A phenylalanine, set between a serine and a run of prolines on a loop near the N-terminus, marks the binding site on this target, a bacterial DUF6916 domain-containing protein. All structures described here are modelled, and every effect on binding is a prediction drawn from those models, not a measurement.

Target sequence: MNRLPPMSATSFPPPDFELDDALYARALTWSDAQALAQQTVSFFMAEGEHTIGIDMQVLGATQTSIDTPGMLQFSLVFRGPRQPQLSQRTYRVRHAQLGDYAIFITPIAQSAGHVDYEACFSHAV

Starting minibinder, 74 residues: NLEYLNMKKYIVQILDKDENGEWVKVIRIFFKETATLDEAKEKAKETVKELPDAKIEVAEYKGGEYTVIDDGFN

Folding the sequences together gives this model.
């Protein structure tokens, strides 16, 4: 193959990821969030000399109640493995069709089998 | 398959059971440089100690995909 594919195309290359300005500028829309629900995404991070990709199930997308007129707010919940536990910070997150986003997550629940994380989004409408 | 970026020769894959009891891949470890097979196996052995209930595999990238070549770490 001599042509560069779109970022979200057919490959799962090892990410040597830095979070960059273009990634931060990409909005994750409510339509994107609804499309991600019930699907698998990969979170990428550095671990020492390695990059690891962690698959997480998107449990759902919920439009949240707020008192701010003119704003659309929603959340995503991700369910991941018990180990490693991800810190509260921004990660590069990849969906096979939609491509990559920078997503800030916070751990919200822990159990013997999994850890759940929440990402909250707010857009002017 | 497409060569968008240099694919790592060997990776470590970590599997866990889903709600139906089926093994699914949940974590992939990519080495910063192309690791030797021995280095990948060493990482797999470390990972087994950290995650004793998971299934750990070493896979080789060849022909556009990763194929499991060693899963005897548990």
């Amino acid at each position: 193959m001599n042509r560069l594919p779109p970022m979200s195309a057919t490959s799962f290359p090892p990410p040597d990821f830095e979070l960059d300005d273009a990634l931060y500028a990409r909005a994750l829309t409510w339509s994107d969030a609804q499309a991600l629900a019930q699907q698998t995404v990969s979170f990428f991070m550095a671990e020492g000399e390695h990059t690891i990709g962690i698959d997480m199930q998107v449990l759902g997308a919920t439009q949240t109640s707020i008192d701010t007129p003119g704003m659309l707010q929603f959340s995503l919940v991700f369910r991941g493995p018990r180990q490693p536990q991800l810190s509260q910070r921004t990660y590069r997150v990849r969906h096979a069709q939609l491509g990559d986003y920078a997503i800030f997550i916070t751990p919200i629940a822990q159990s013997a089998g999994h850890v759940d994380y929440e990402a909250c989004f707010s857009h002017a409408v | 398959n497409l060569e968008y970026l240099n694919m790592k020769k060997y990776i470590v894959q970590i599997l866990d059971k889903d709600e139906n009891g089926e093994w699914v891949k949940v974590i992939r470890i990519f080495f910063k440089e192309t690791a030797t097979l021995d280095e990948a196996k060493e990482k797999a052995k470390e990972t087994v100690k950290e995650l004793p209930d998971a299934k750990i595999e070493v896979a080789e990238y060849k022909g556009g995909e990763y194929t499991v070549i060693d899963d005897g770490f548990n």

That phenylalanine is target F12, and at the start it touches binder M7, R28 and F30. The binder's second strand and the loop after it pair with the target, with backbone hydrogen bonds joining binder V26, R28, F30 and K32 to target D55, G53, T51 and E49, respectively. Each round makes one or two substitutions in the binder and compares the variant with the baseline, the best design so far.

Round 1 makes the substitution Y66→V in the fourth strand, where the tyrosine has no lasting contact with the target. The variant ranks far better and becomes the baseline. The binder shifts, V66 lies against target M7 and F12, binder I11 reaches target F12, and binder R28 gains a hydrogen bond to target S11. The smaller nonpolar side chain probably lets the target's loop settle against the binder's sheet.

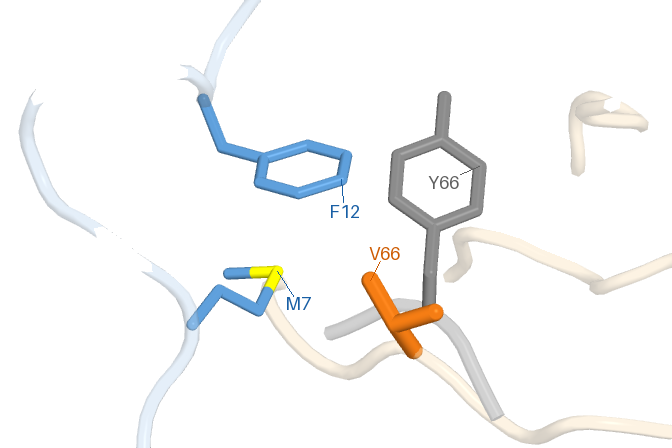
Y66→V beside target M7 and F12, with the earlier binder overlaid on the new pose, the old side chain gray, the new one orange and target residues blue. These views use one predicted model apiece and draw its polar contacts as dashes; a bond that most other predictions lack is treated as absent in the text.

Round 2 tests F30→V in the second strand, where the phenylalanine rests against target F12, P14 and T51. This design ranks far worse. Valine keeps P14, T51 and the backbone hydrogen bond but loses F12, and the binder changes position. Although nonpolar and well suited to a strand, valine appears too short to bridge the target's strand and loop as the ring does.

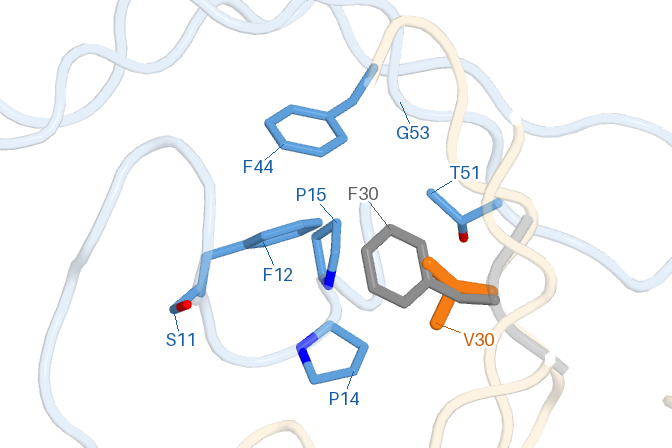
F30→V with target F12, P14 and T51.

Round 3 combines R28→K with E33→K. The second-strand arginine touches target S11 and F12, hydrogen-bonds to S11 and forms a salt bridge with D55, while the loop glutamate has no regular partner. The pair ranks far worse than the baseline. K28 retains the polar contacts and K33 stays free, but binder Y61 and V66 lose target M7. Either arginine's flat, charged tip or the charge reversal at position 33 could matter.

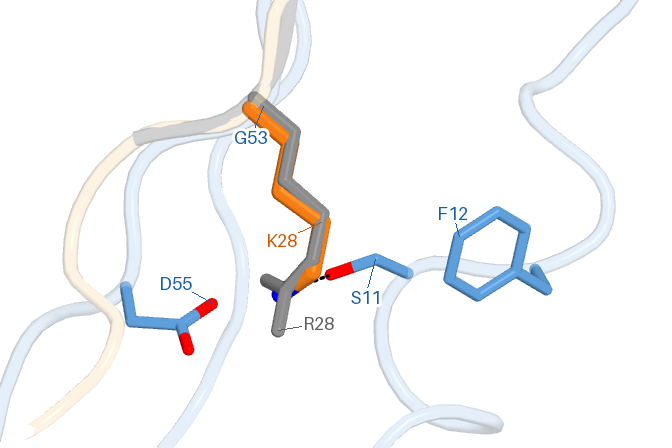
R28→K with target S11, F12, G53 and D55.

In round 4, F30→T replaces the ring lying among target F12, P14 and T51. The result ranks far worse. Threonine keeps only the backbone hydrogen bond to T51, and in the shifted complex binder R28 parts from target S11 and F12. A small polar side chain presumably leaves the target's loop without nonpolar support.

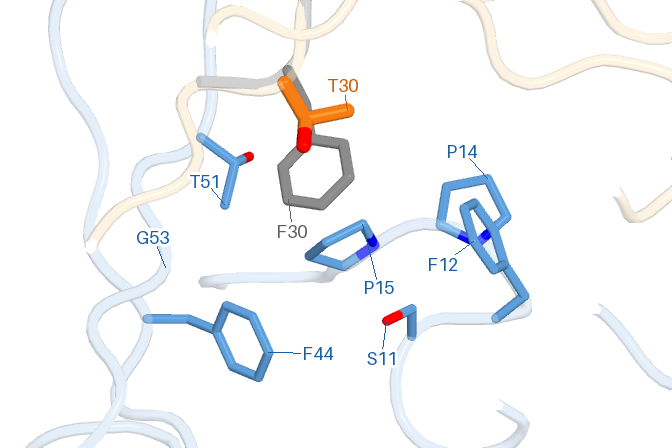
F30→T with target S11, F12, P14 and T51.

Round 5 introduces I11→E in the first strand and E65→D in the fourth. The isoleucine contacts target F12, and the glutamate only grazes target M7. Together the substitutions rank far worse. Neither new residue holds a target contact, the binder moves, and its R28 loses target S11. Placing a charge where a nonpolar group met an aromatic ring is the likelier cause, though the two changes are not separated.

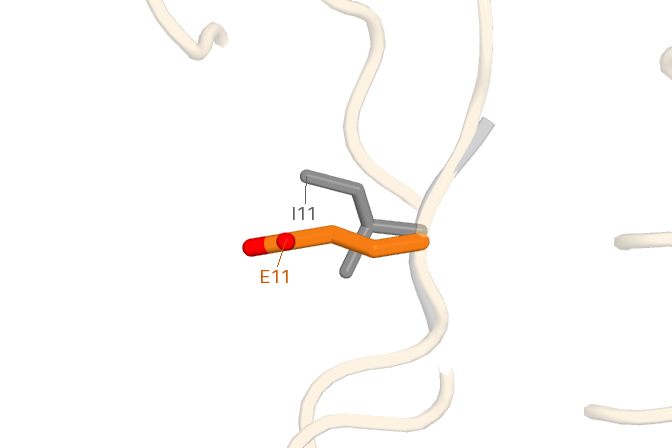
I11→E, with the earlier binder overlaid on the new pose and no target residue near enough to draw.

Round 6 alters the second strand with I27→K and F31→H. The isoleucine sits against target I54 and P81, and the phenylalanine against target H50. Relative to the baseline, the variant ranks far worse. K27 meets target I52 and I54 and forms a salt bridge with E47, while H31 keeps target H50. However, the binder shifts, its I11 losing target F12 and its R28 losing target S11. The added charge pair apparently cannot offset the loosened loop.

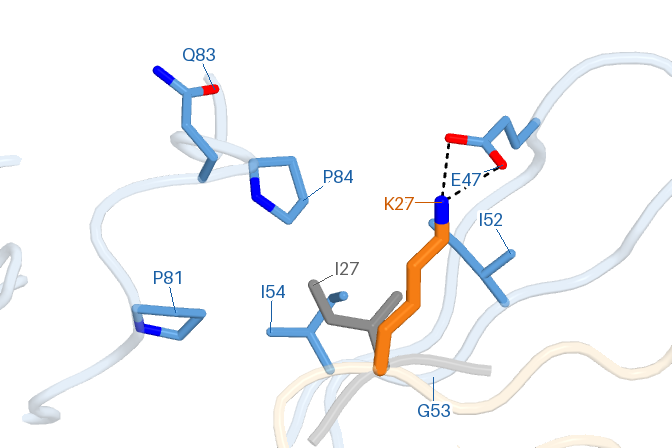
I27→K with target E47, I52, I54 and P81.

Round 7 pairs F30→N, at the ring touching target F12, P14 and T51, with K32→P, at a loop residue beside target E49. This combination ranks far worse. Asparagine adds a hydrogen bond to the backbone of target T51 but gives up F12, and proline still meets E49. Loss of the ring would fit the earlier results at position 30, although proline's rigid backbone may contribute.

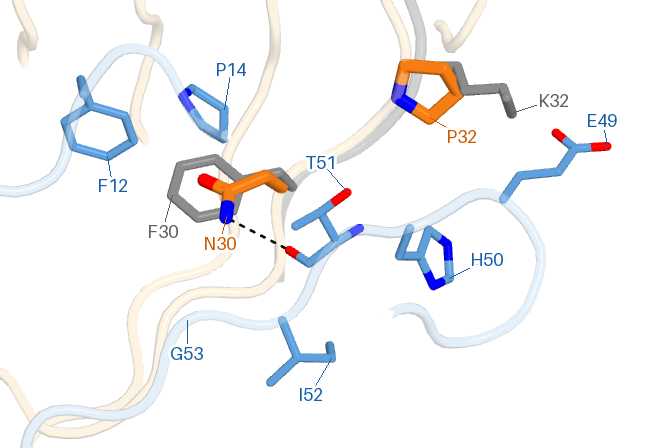
F30→N and K32→P with target F12, P14, E49 and T51.

Round 8 makes R28→Q alone, replacing the side chain that engages target S11, F12 and D55. The design ranks worse. Glutamine retains just the backbone hydrogen bond to target G53, and as the binder repositions, its K25 takes over the salt bridge with target D55. A shorter, neutral side chain seems unable to link the target's loop and strand, and the replacement bridge may soften the loss.

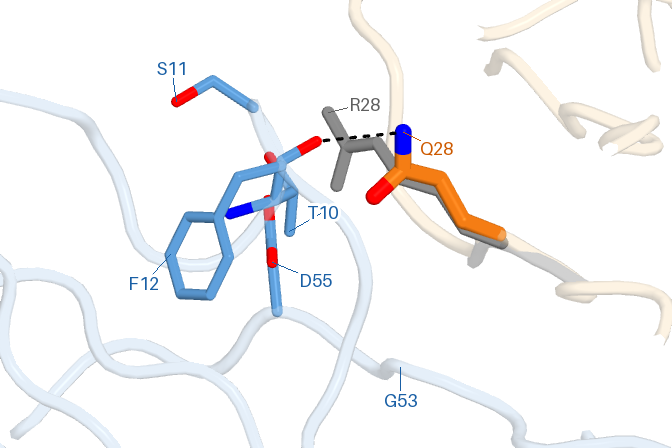
R28→Q with target S11, F12, G53 and D55.

Round 9 tries F30→M, exchanging the ring next to target F12, P14 and T51 for a flexible nonpolar chain. It ranks far worse. Methionine contacts F44, T51 and I52 on the target's strands and leaves F12 and P14 on its loop. Hydrophobic bulk thus looks insufficient here without the flat face of an aromatic ring.

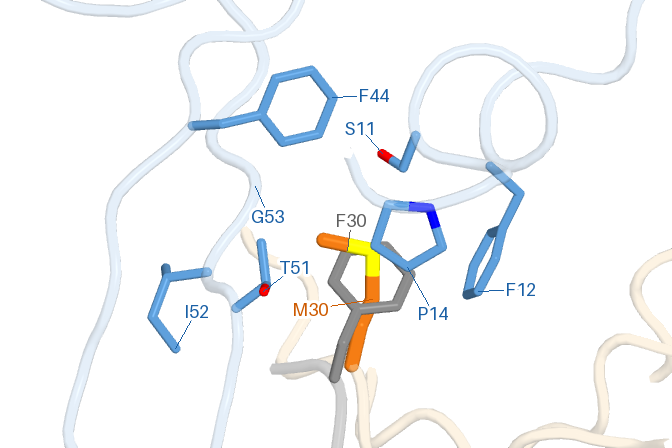
F30→M with target F12, P14, F44, T51 and I52.

Round 10 joins V26→R to R28→K. The valine pairs with target D55 through the backbone, and the original arginine reaches target S11, F12 and D55. The double substitution ranks worse. R26 keeps the backbone bond and K28 keeps target S11 and F12, yet neither forms a salt bridge with D55. Binder Y61 and V66 again lose target M7. Both K28 variants suggest that charge alone cannot replace arginine, though neither tests lysine by itself.

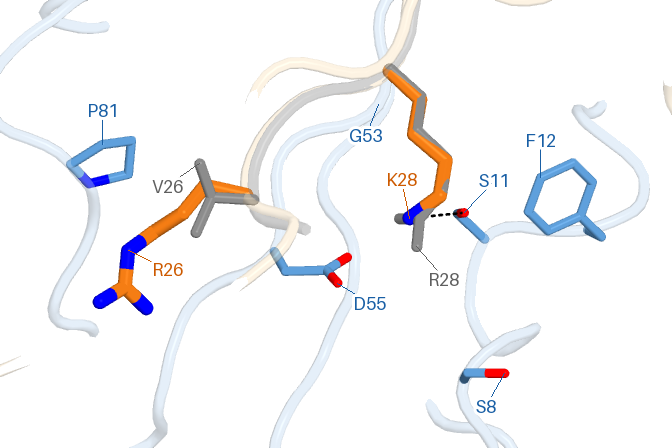
V26→R and R28→K with target S11, F12, D55 and P81.

In round 11, I27→L swaps the residue against target I54 and P81 for its isomer. The leucine variant ranks worse. L27 keeps target I54 and trades P81 for I52 and P84, while binder I29 loses target I52. Shape seems to matter here, with isoleucine's branch near the backbone perhaps suiting both the strand and its neighbours' packing.

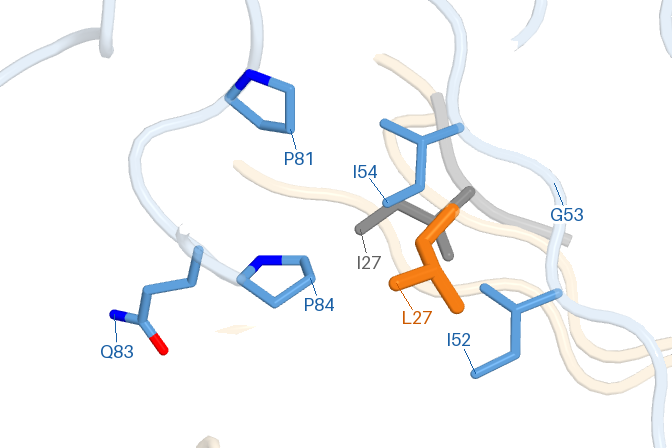
I27→L with target I52, I54, P81 and P84.

Round 12 makes K9→F in the first strand and L51→Y in a loop. The lysine has no persistent target contact, and the leucine just brushes target Q83. This variant ranks better, so both substitutions enter the baseline. F9 rests on target P14, Y51 lies along target Q83, and binder Y4 gains target P13. Aromatic rings pack well against prolines and side-chain amides, so either change, or both, may supply the gain.

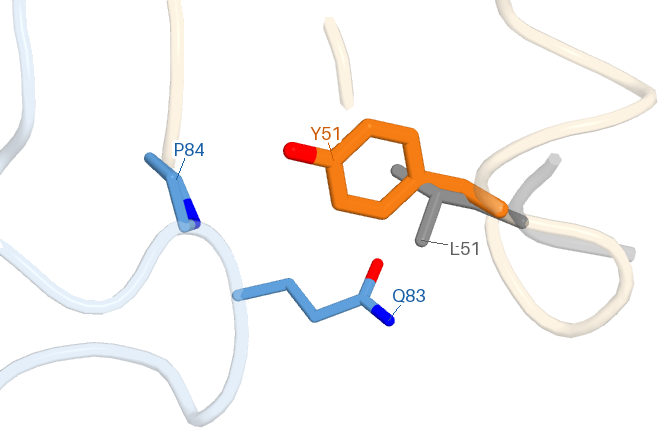
L51→Y with target Q83 and P84.

Round 13 applies R28→L to the arginine that contacts target S11, F12 and D55. Against the new baseline, it ranks far worse. Leucine touches target M7 and F12 and preserves the backbone bond to G53, but it can make neither the hydrogen bond to S11 nor the salt bridge. Nonpolar packing appears to be a poor exchange for those polar links.

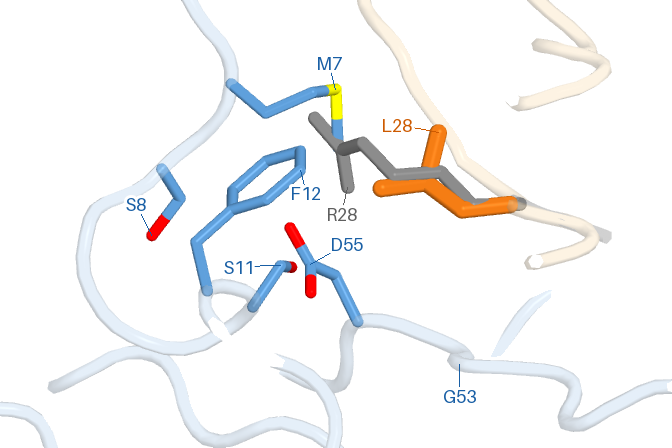
R28→L with target M7, S11, F12 and D55.

Round 14 places A54→F in a binder loop, where the alanine makes no consistent contact with the target. The design ranks better and is carried forward. F54 lies against target R82 and Q83, binder D16 forms a salt bridge with target R82, and binder Y51 extends to target P84. The ring probably fills space that alanine leaves open beside this second target loop.

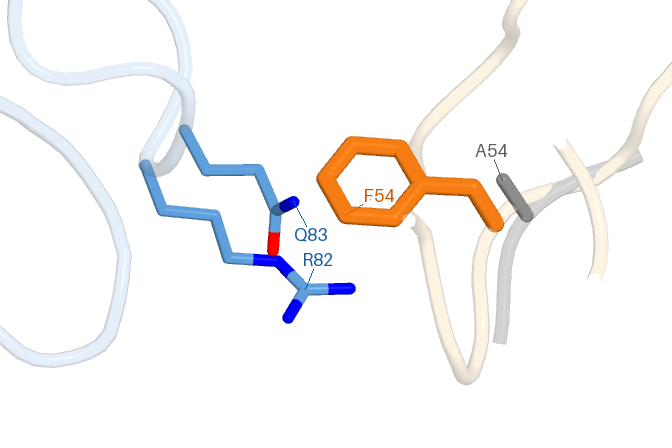
A54→F with target R82 and Q83.

Round 15 combines Y4→F in the first helix with F30→Y. The original tyrosine covers target F12, P13 and P14, and the original phenylalanine meets target F12, P14 and T51. The variant ranks about the same, and the baseline stands. Both new rings keep those contacts, and Y30 adds target F44 and a hydrogen bond to the backbone of target S11. The rings seem to matter more than their hydroxyls, although opposing effects could cancel.

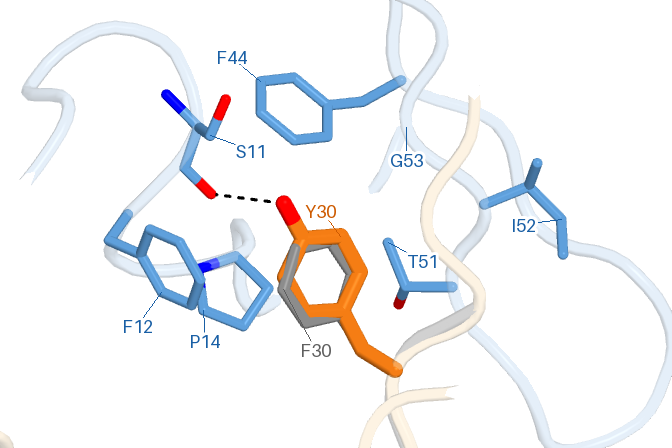
F30→Y with target S11, F12, P14, F44 and T51.

Round 16 tests D16→P and E65→G. The first-strand aspartate forms the salt bridge with target R82, and the glutamate now touches target L4. The ranking hardly moves, and neither substitution is kept. Both contacts disappear, while the binder's second strand gains some packing and loses some. The two original contacts may be dispensable, or the rearrangement may compensate for them.

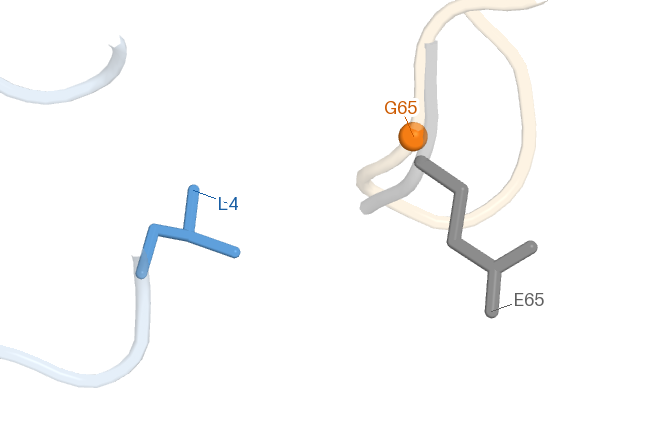
E65→G with target L4.

Round 17 brings together Y4→I, at the ring over target F12, P13 and P14, and K32→Y, at the lysine beside target E49. This design ranks roughly level with the baseline, which is retained. I4 holds only target P13, Y32 still meets target E49, and binder F9 picks up target F12. That last contact may make up for the smaller side chain at position 4.

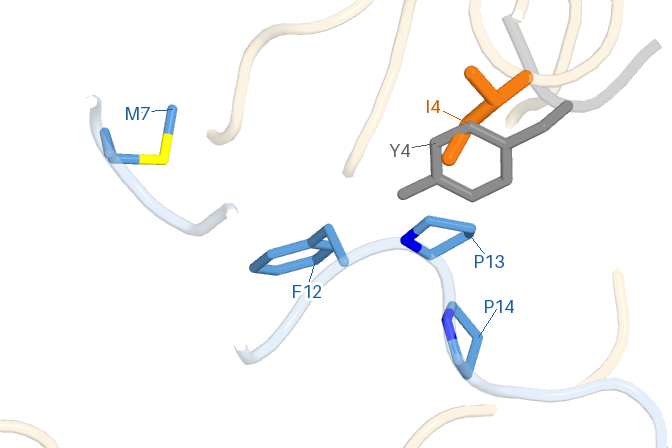
Y4→I with target F12, P13 and P14.

Round 18 makes P52→D in a binder loop, where the proline lightly contacts target R82 and Q83. It ranks about the same and is not adopted. D52 forms a hydrogen bond to target R82 through its backbone. The contacts do not show why this brings no gain.

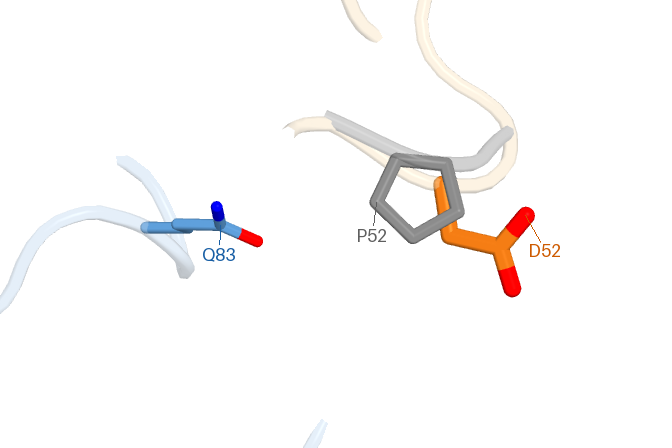
P52→D with target Q83.

The best design overall is the one from round 14. It carries K9→F, L51→Y, A54→F and Y66→V, ranks far better than the start, and has a confidently predicted interface.

Final sequence: NLEYLNMKFYIVQILDKDENGEWVKVIRIFFKETATLDEAKEKAKETVKEYPDFKIEVAEYKGGEVTVIDDGFN

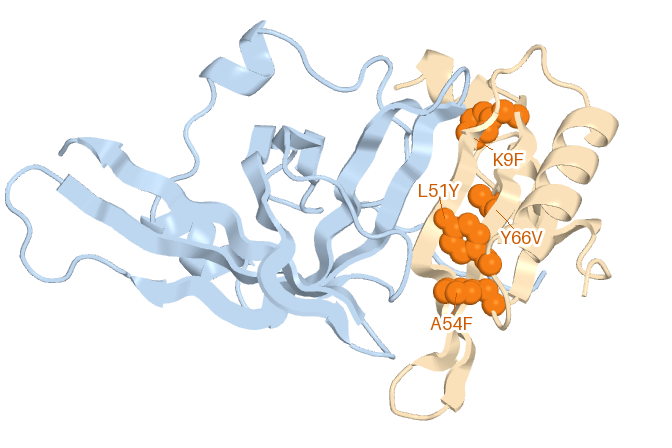
The whole final complex, with the target pale blue, the binder pale orange and the side chains that differ from the start as orange spheres.

The predictions favor a binder that pairs a strand with target T51 to D55 and supports the target loops on either side. Binder position 30 calls for an aromatic ring against target F12 and P14, with tyrosine tolerated in the one pairing tried. Position 28 favors arginine, which links target S11 and F12 to D55, and position 27 favors isoleucine against target I54 and P81. Around this core, the better designs place compact nonpolar residues at positions 11 and 66 beside target F12 and an aromatic ring at 54 against target R82 and Q83. Rings at 9 and 51, tested only together, add cover over target P14 and Q83.

The changes to avoid are non-aromatic residues at binder position 30, replacement of the arginine at 28, and even the swap to leucine at 27. Charges at 11 and 27 also look unfavorable, though each is seen only alongside another substitution. Added hydrogen bonds and salt bridges do not rescue predicted binding in variants that give up packing around target F12.